# Designing a nanobody against KdsC

The target is 3-deoxy-D-manno-octulosonate 8-phosphate phosphatase (KdsC) from Planctomycetota. The site spans helices and loops, mixing charged side chains, hydrophobic patches and exposed backbone.

Target sequence: MTHPAAEQVRLLCLDVDGVLTDGAIRIDDHGIETKAFHVRDGAGIRMWMRLGYRVAIITGRSGNAVMHRARELGIPYVIQGSKSKLDAFRDVLATCDLTASQAAMIGDDLPDLGIMRLCGYPIAVADAVLEVREAAEYVTMRIGGKGAVREAIEHLLRAREEWDDALALYA

Starting nanobody: QVQLQESGGGLVEAGGSLRLSCLGSGLISSFRLVGWFRQAPGKEREFVASIVASEGYTNYADSVKGRFTISRDNAKNTVYLQMSSLKPEDTAVYYCAGFRRGGRAVWGQGTQVTVSS

Structure prediction before any mutation:
């Protein structure tokens, strides 16, 4: 039996720091910020999009590293520097012509709670704060920046009996 | 039970163009997603392009982006792959596939595309 809430998901919303990364902020003496992303998360994101689903990045920070990664993966919806992640989420839904019940959110910290409480399938990474883990329908075994996003994507696809379709992309 | 059949393959010179067709025995719009894939000798099958039935949203592999266009014509019950600026590396058997949420993918029999240098 498929999971009804997972079946409705068409859009995966991602935080960056602590979700796509391990949460470390690396800034050099010139103020240049770098980020480390996981290759399996990227492969999962490509897989999700190739199956006809959408991805959005919603982050409170701003930086070129996120834009470079999004461009590399083909992610079309990137909202940086928003004072309200929930307002950014509503804007993405309007752009995609989707309802909140058709979105999943992977979060790690308190600013993600607004989206997670409104979306159809809230997901927390293993090292998310307690309140975020308590709000989640699914908590990953992997931590942010170490494959948690890939795990979440595999979970969603399995819960809707689409994992074999994902495997067919590589057969 | 919808079946898929590819056509339009053949031999073409590098730099040339070719249009592949994927015809359904039943309504092709019954699939949530239709995709094109290809397999060269000795290689794994790889994703080429996909189109969402309801919205027309498309996705492309990096290797074909800007050169190939997937489209559909519901009146003709057909999904097309327009290929341009063809390269010898595009030589493969091309398959179309239909995907249903929570269902099994349906694959066509394939059509050979050969690009000569």
């Amino acid at each position: 039996m498929t999971h009804p809430a997972a079946e409705q998901v068409r859009l995966l919303c991602l935080d960056v720091d602590g979700v796509l990364t391990d949460g470390a902020i690396r800034i050099d003496d010139h103020g240049i910020e770098t980020k480390a992303f996981h290759v399996r998360d990227g492969a999962g994101i490509r897989m999700w999009m190739r199956l006809g689903y959408r991805v959005a990045i919603i982050t409170g920070r701003s930086g070129n590293a996120v834009m470079h990664r999004a461009r590399e993966l083909g992610i079309p919806y990137v909202i940086q520097g928003s004072k309200s992640k929930l307002d950014a989420f509503r804007d993405v839904l309007a752009t995609c012509d989707l309802t909140a019940s058709q979105a999943a959110m992977i979060g790690d910290d308190l600013p993600d709670l607004g989206i997670m409480r409104l979306c159809g399938y809230p997901i927390a990474v293993a090292d998310a704060v307690l309140e975020v883990r308590e709000a989640a329908e699914y908590v990953t075994m992997r931590i942010g920046g170490k494959g948690a996003v890939r795990e979440a994507i595999e979970h969603l696809l399995r819960a809707r009996e689409e994992w074999d379709d994902a495997l067919a992309l590589y057969a | 039970q919808v079946q898929l059949q590819e056509s339009g393959g053949g031999l073409v010179e590098a730099g040339g163009s070719l249009r592949l067709s994927c015809l359904g025995s039943g309504l092709i719009s019954s699939f949530r997603l239709v995709g094109w894939f290809r397999q060269a000798p000795g290689k794994e099958r790889e994703f080429v392009a996909s189109i969402v039935a309801s919205e027309g949203y498309t996705n492309y592999a990096d290797s074909v982006k800007g050169r190939f266009t997937i489209s559909r014509d519901n009146a003709k019950n057909t999904v097309y792959l327009q290929m341009s600026s063809l390269k010898p590396e595009d030589t493969a058997v091309y398959y179309c596939a239909g995907f249903r949420r929570g269902g099994r993918a349906v694959w066509g029999q394939g059509t050979q595309v050969t690009v000569s240098s």

All structures and outcomes here are computed predictions, and experiments might show something different. Each round mutates the template, the best design so far. Numbering is sequential along each chain, including the binder's recognition loops (CDRs).

## Round 1

Problem: What happens with phenylalanine in place of Arg101 and tyrosine in place of Gly103 in the binder's CDR3?

Solution: The variant ranks far worse. In the template, Arg101 hydrogen-bonds to the backbone of target Glu7 and rests against target Glu162, while Gly103 grazes target Asp165. The variant cannot be placed reliably. Lost hydrogen bonding or added bulk could be responsible.

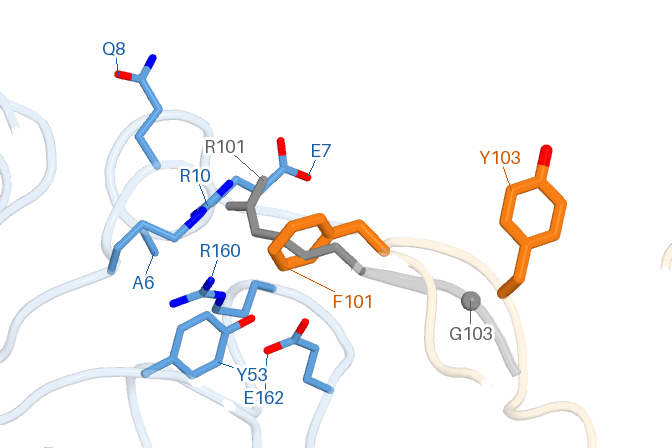
Phenylalanine in place of Arg101 and tyrosine in place of Gly103 (old side chains gray, new orange), with target residues including Glu7 and Glu162 in blue. Each close-up shows one of several predicted models, with close polar atoms joined by dashes; some don't hold up in repeat predictions, and the text doesn't count them.

## Round 2

Problem: How does the binder fare with histidine in place of Val52 and aspartate in place of Tyr57, both in CDR2?

Solution: The pair is predicted to be severely damaging. Val52 sits against target Gly52, which Tyr57 also brushes. No dependable pose emerges afterward. Histidine may crowd the target backbone, but its effect cannot be separated from aspartate's.

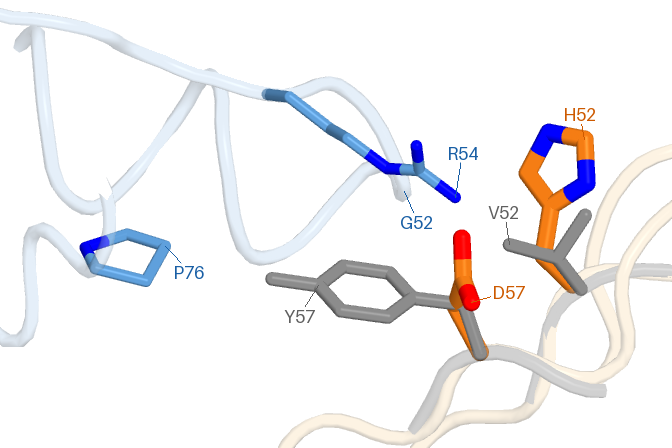
Histidine in place of Val52 and aspartate in place of Tyr57, overlaid on the template's pose with target Gly52, Arg54 and Pro76.

## Round 3

Problem: What does leucine in place of Phe99 do in the binder's CDR3?

Solution: It ranks worse. Phe99 lies against target Asp165, whereas leucine's contacts are uncertain. Both are hydrophobic, so the ring's size or flatness may matter.

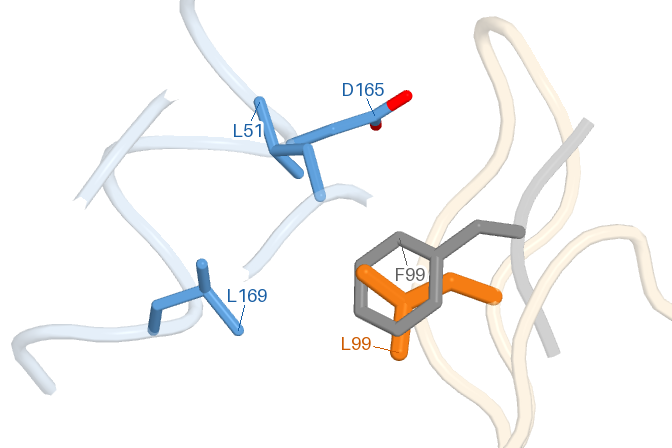
Leucine in place of Phe99, with target Leu51, Asp165 and Leu169.

## Round 4

Problem: What follows from aspartate in place of Leu33 in CDR1 and isoleucine in place of Arg101 in CDR3?

Solution: This design ranks far worse. The template's Leu33 meets target Leu51, a hydrophobic partner ill suited to aspartate, and isoleucine cannot reproduce arginine's side-chain hydrogen bonding. Either mutation might explain why no credible pose is found.

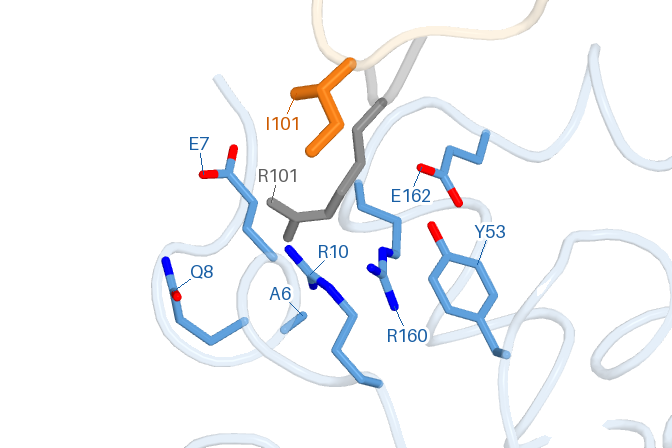
Isoleucine in place of Arg101, overlaid on the template's pose with target Glu7, Arg10, Arg160 and Glu162.

## Round 5

Problem: How does threonine in place of Arg100 in CDR3 affect the design?

Solution: The mutation is predicted to be severely damaging. Arg100 only skims target Asp165, and the variant's placement is unresolved. The contacts do not explain so large a drop.

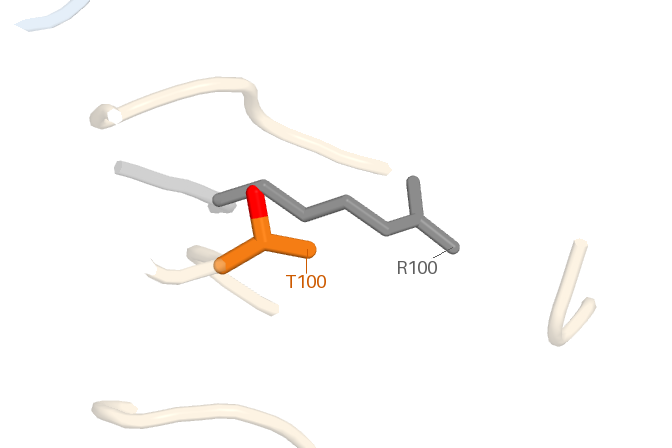
Threonine in place of Arg100, with no target residue close enough to draw.

## Round 6

Problem: What about valine in place of Arg100?

Solution: Valine is predicted to be tolerated, ranking about the same, and the template stays. Like arginine, it skims target Asp165, while binder Tyr57 settles against target Gly52. Positive charge thus seems dispensable here, though why the similarly shaped threonine fares so differently is unclear.

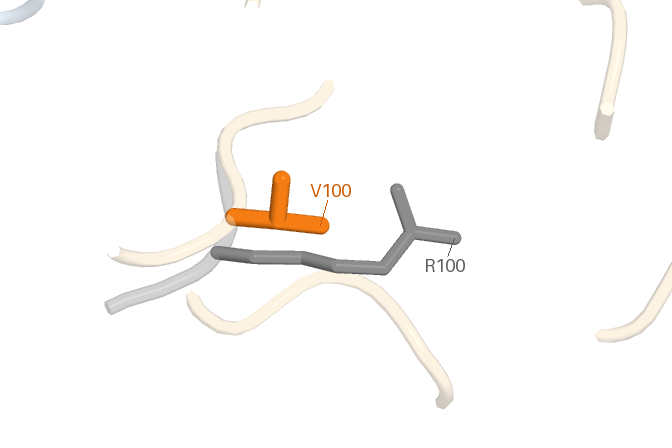
Valine in place of Arg100, with no target residue within drawing range.

## Round 7

Problem: What is the effect of threonine in place of Ala105 in CDR3?

Solution: The design ranks better and becomes the template. Threonine keeps alanine's light contact with target Asp165 and also brushes target Ala168. Elsewhere, binder Tyr57 closes onto target Gly52, while binder Asp62 loses its salt bridge to target Arg46. A subtle change in fit may help, although the same Tyr57 contact brings no gain in round 6.

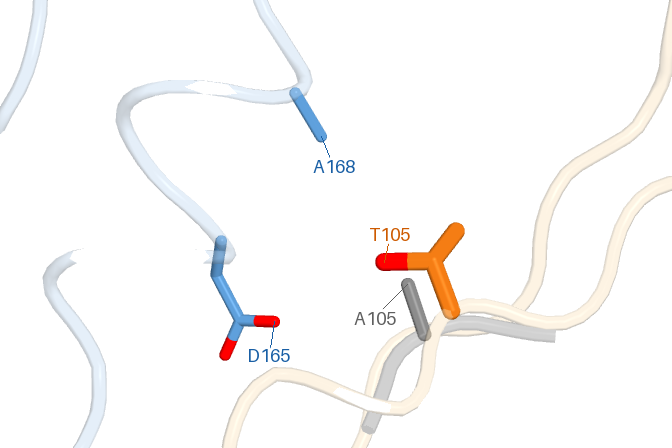
Threonine in place of Ala105, with target Asp165 and Ala168.

## Round 8

Problem: How does alanine in place of Arg32 in CDR1 compare with the template?

Solution: It ranks far worse. Arg32 hydrogen-bonds to the target's Leu51 backbone and Tyr53, leans on that tyrosine, and forms a salt bridge with target Glu162. Alanine's methyl group lacks both reach and charge, plausibly explaining why the variant has no trustworthy pose.

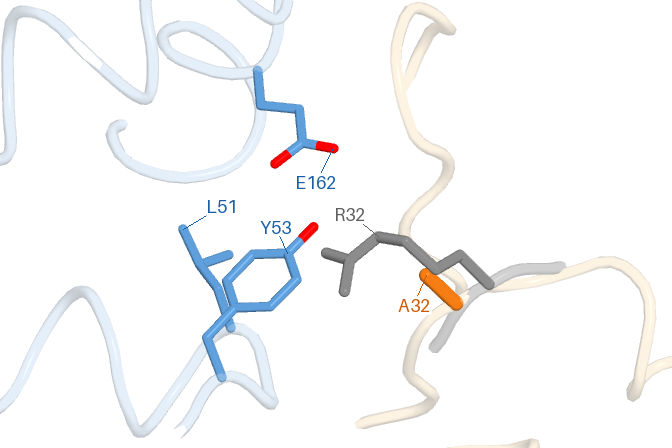
Alanine in place of Arg32, with target Leu51, Tyr53 and Glu162.

## Round 9

Problem: What comes of lysine in place of Asn59 in CDR2?

Solution: Lysine is predicted to be severely damaging. Asn59 hydrogen-bonds to the backbone of target Met49, but the variant's contacts cannot be assigned. A longer, positive side chain may be unwelcome near target Arg46 and Arg50.

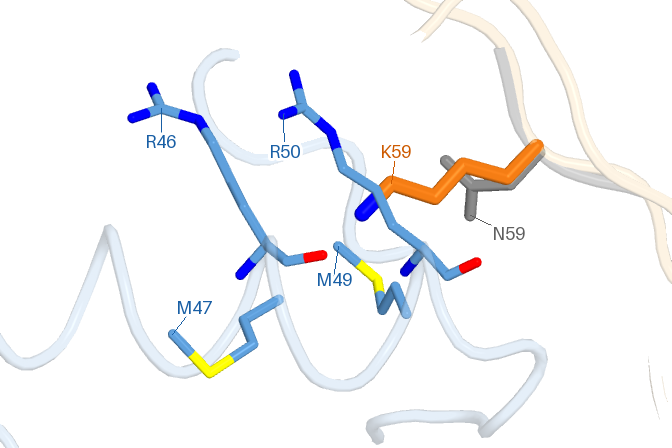
Lysine in place of Asn59, overlaid on the template's pose with target Arg46, Met49 and Arg50.

## Round 10

Problem: Where does lysine in place of Ser50 in CDR2 leave the design?

Solution: It ranks far worse. The small serine hydrogen-bonds to the backbone of target Arg50. Lysine probably cannot fit the same space, though there is no reliable structure to confirm this.

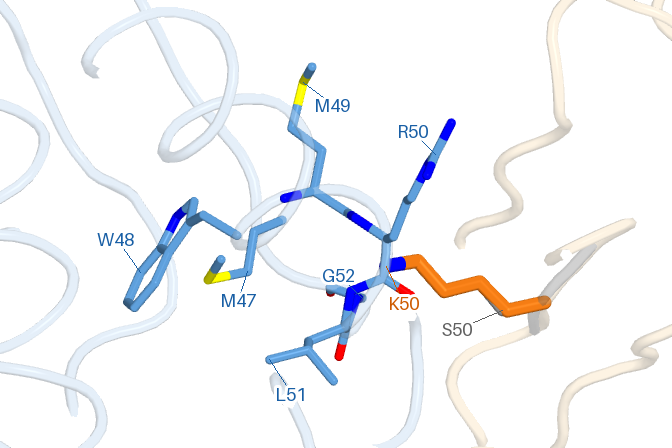
Lysine in place of Ser50, overlaid on the template's pose with target Met49, Arg50 and Leu51.

## Round 11

Problem: What happens with tyrosine in place of Arg32 in CDR1?

Solution: The variant ranks worse. Tyrosine hydrogen-bonds to target Asp165 but gives up arginine's contacts with target Leu51, Tyr53 and Glu162. Binder Arg101 also loses its bond to target Glu7, while binder Asp62 regains its bridge to target Arg46. The gains apparently fall short of the losses.

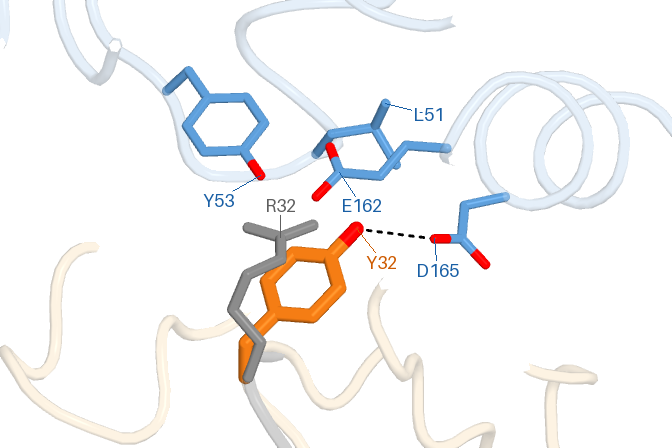
Tyrosine in place of Arg32, with target Leu51, Tyr53, Glu162 and Asp165.

## Round 12

Problem: How does threonine in place of Val52 in CDR2 fare?

Solution: It is predicted to be tolerated, with essentially no change in rank, and is not kept. Threonine rests on target Gly52 as valine does, suggesting that their shared shape matters more than polarity. Binder Phe47 gains contact with target Leu169 and binder Asp62 bridges to target Arg46, while binder Tyr57 loses its packing against target Gly52.

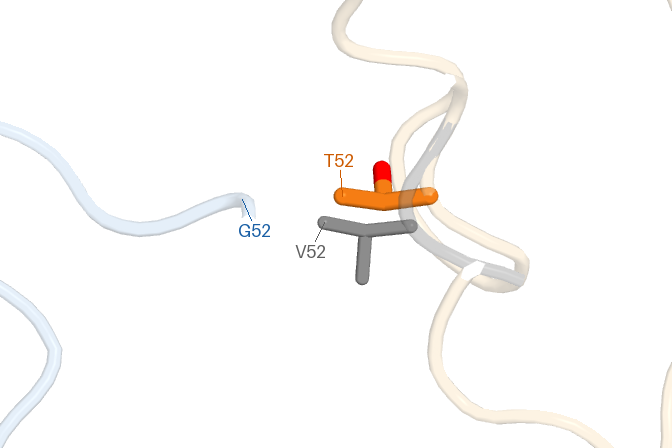
Threonine in place of Val52, with target Gly52.

## Round 13

Problem: What does leucine in place of Ala53 do in CDR2?

Solution: The mutation is predicted to be advantageous and joins Thr105 in the template. Neither alanine nor leucine touches the target consistently, so contacts do not explain the gain. An effect on loop shape is one possibility.

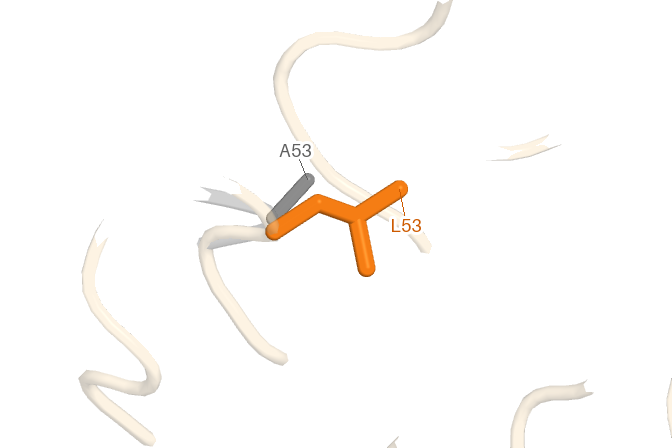
Leucine in place of Ala53, with no target residue near enough to show.

## Round 14

Problem: What results from threonine in place of Glu55 in CDR2 and serine in place of Gly103 in CDR3?

Solution: The pair ranks better, and both mutations enter the template. Thr55 gives up glutamate's salt bridge to target Arg54, while Ser103 grazes target Asp165 as glycine does. Binder Arg101 gains a hydrogen bond to target Tyr53, but binder Asn59 and Gly102 lose theirs to the backbones of target Met49 and Glu161, respectively. This exchange does not clearly explain the gain, and neither mutation can be credited alone.

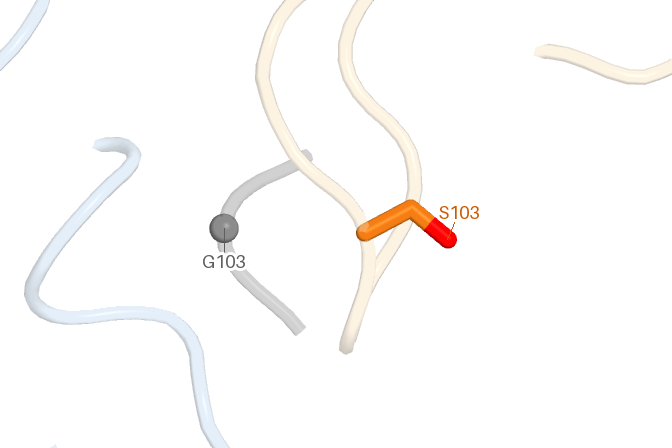
Serine in place of Gly103, with the old binder overlaid on the new pose and no target residue close enough to draw.

## Round 15

Problem: How does the design respond to arginine in place of Tyr57 in CDR2 and leucine in place of Phe99 in CDR3?

Solution: Together they are predicted to be severely damaging, so the template stands. Tyr57 lies against target Gly52 and Arg54, and Phe99 against target Asp165. The variant's pose is uncertain. The new arginine might repel target Arg54, but leucine alone already ranks worse in round 3.

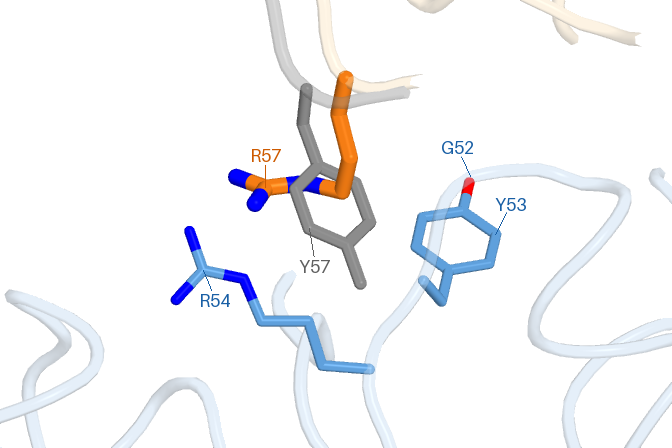
Arginine in place of Tyr57, with target Gly52, Tyr53 and Arg54.

## What this target wants from a binder

The best design carries leucine in place of Ala53, threonine in place of Glu55, serine in place of Gly103 and threonine in place of Ala105. It ranks far better than the start, and its interface is predicted with moderate confidence.

Final nanobody: QVQLQESGGGLVEAGGSLRLSCLGSGLISSFRLVGWFRQAPGKEREFVASIVLSTGYTNYADSVKGRFTISRDNAKNTVYLQMSSLKPEDTAVYYCAGFRRGSRTVWGQGTQVTVSS

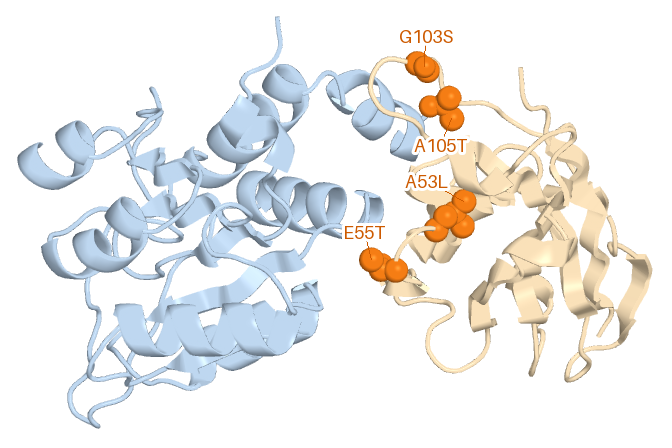
The final complex, with the target pale blue, the binder pale orange and the mutated side chains as orange spheres.

The predictions favor long, hydrogen-bonding arginines at binder positions 32 and 101, both engaging target Tyr53 and Glu162. The evidence is firmer for Arg32, since Arg101 is only mutated alongside other residues and sits near the like charges of target Arg10 and Arg160.

Along the target stretch from Met49 to Arg54, the favored binder offers a small polar Ser50, a compact valine or threonine at 52, a neutral Asn59, a hydrophobic Leu33 and an aromatic Tyr57, though the last two are never tested alone. Near target Asp165, the predictions favor aromatic Phe99 and threonine at 105. They also favor Leu53 and the Thr55–Ser103 pair, despite little direct contact.

The binder's framework contributes untested contacts: Phe37, Arg45 and Phe47 meet target Leu169, Ala171 and Arg50, respectively, and its Asp62 forms a salt bridge with target Arg46.

The predictions argue against lysine at binder position 50 or 59, alanine or tyrosine at 32, leucine at 99 and threonine at 100.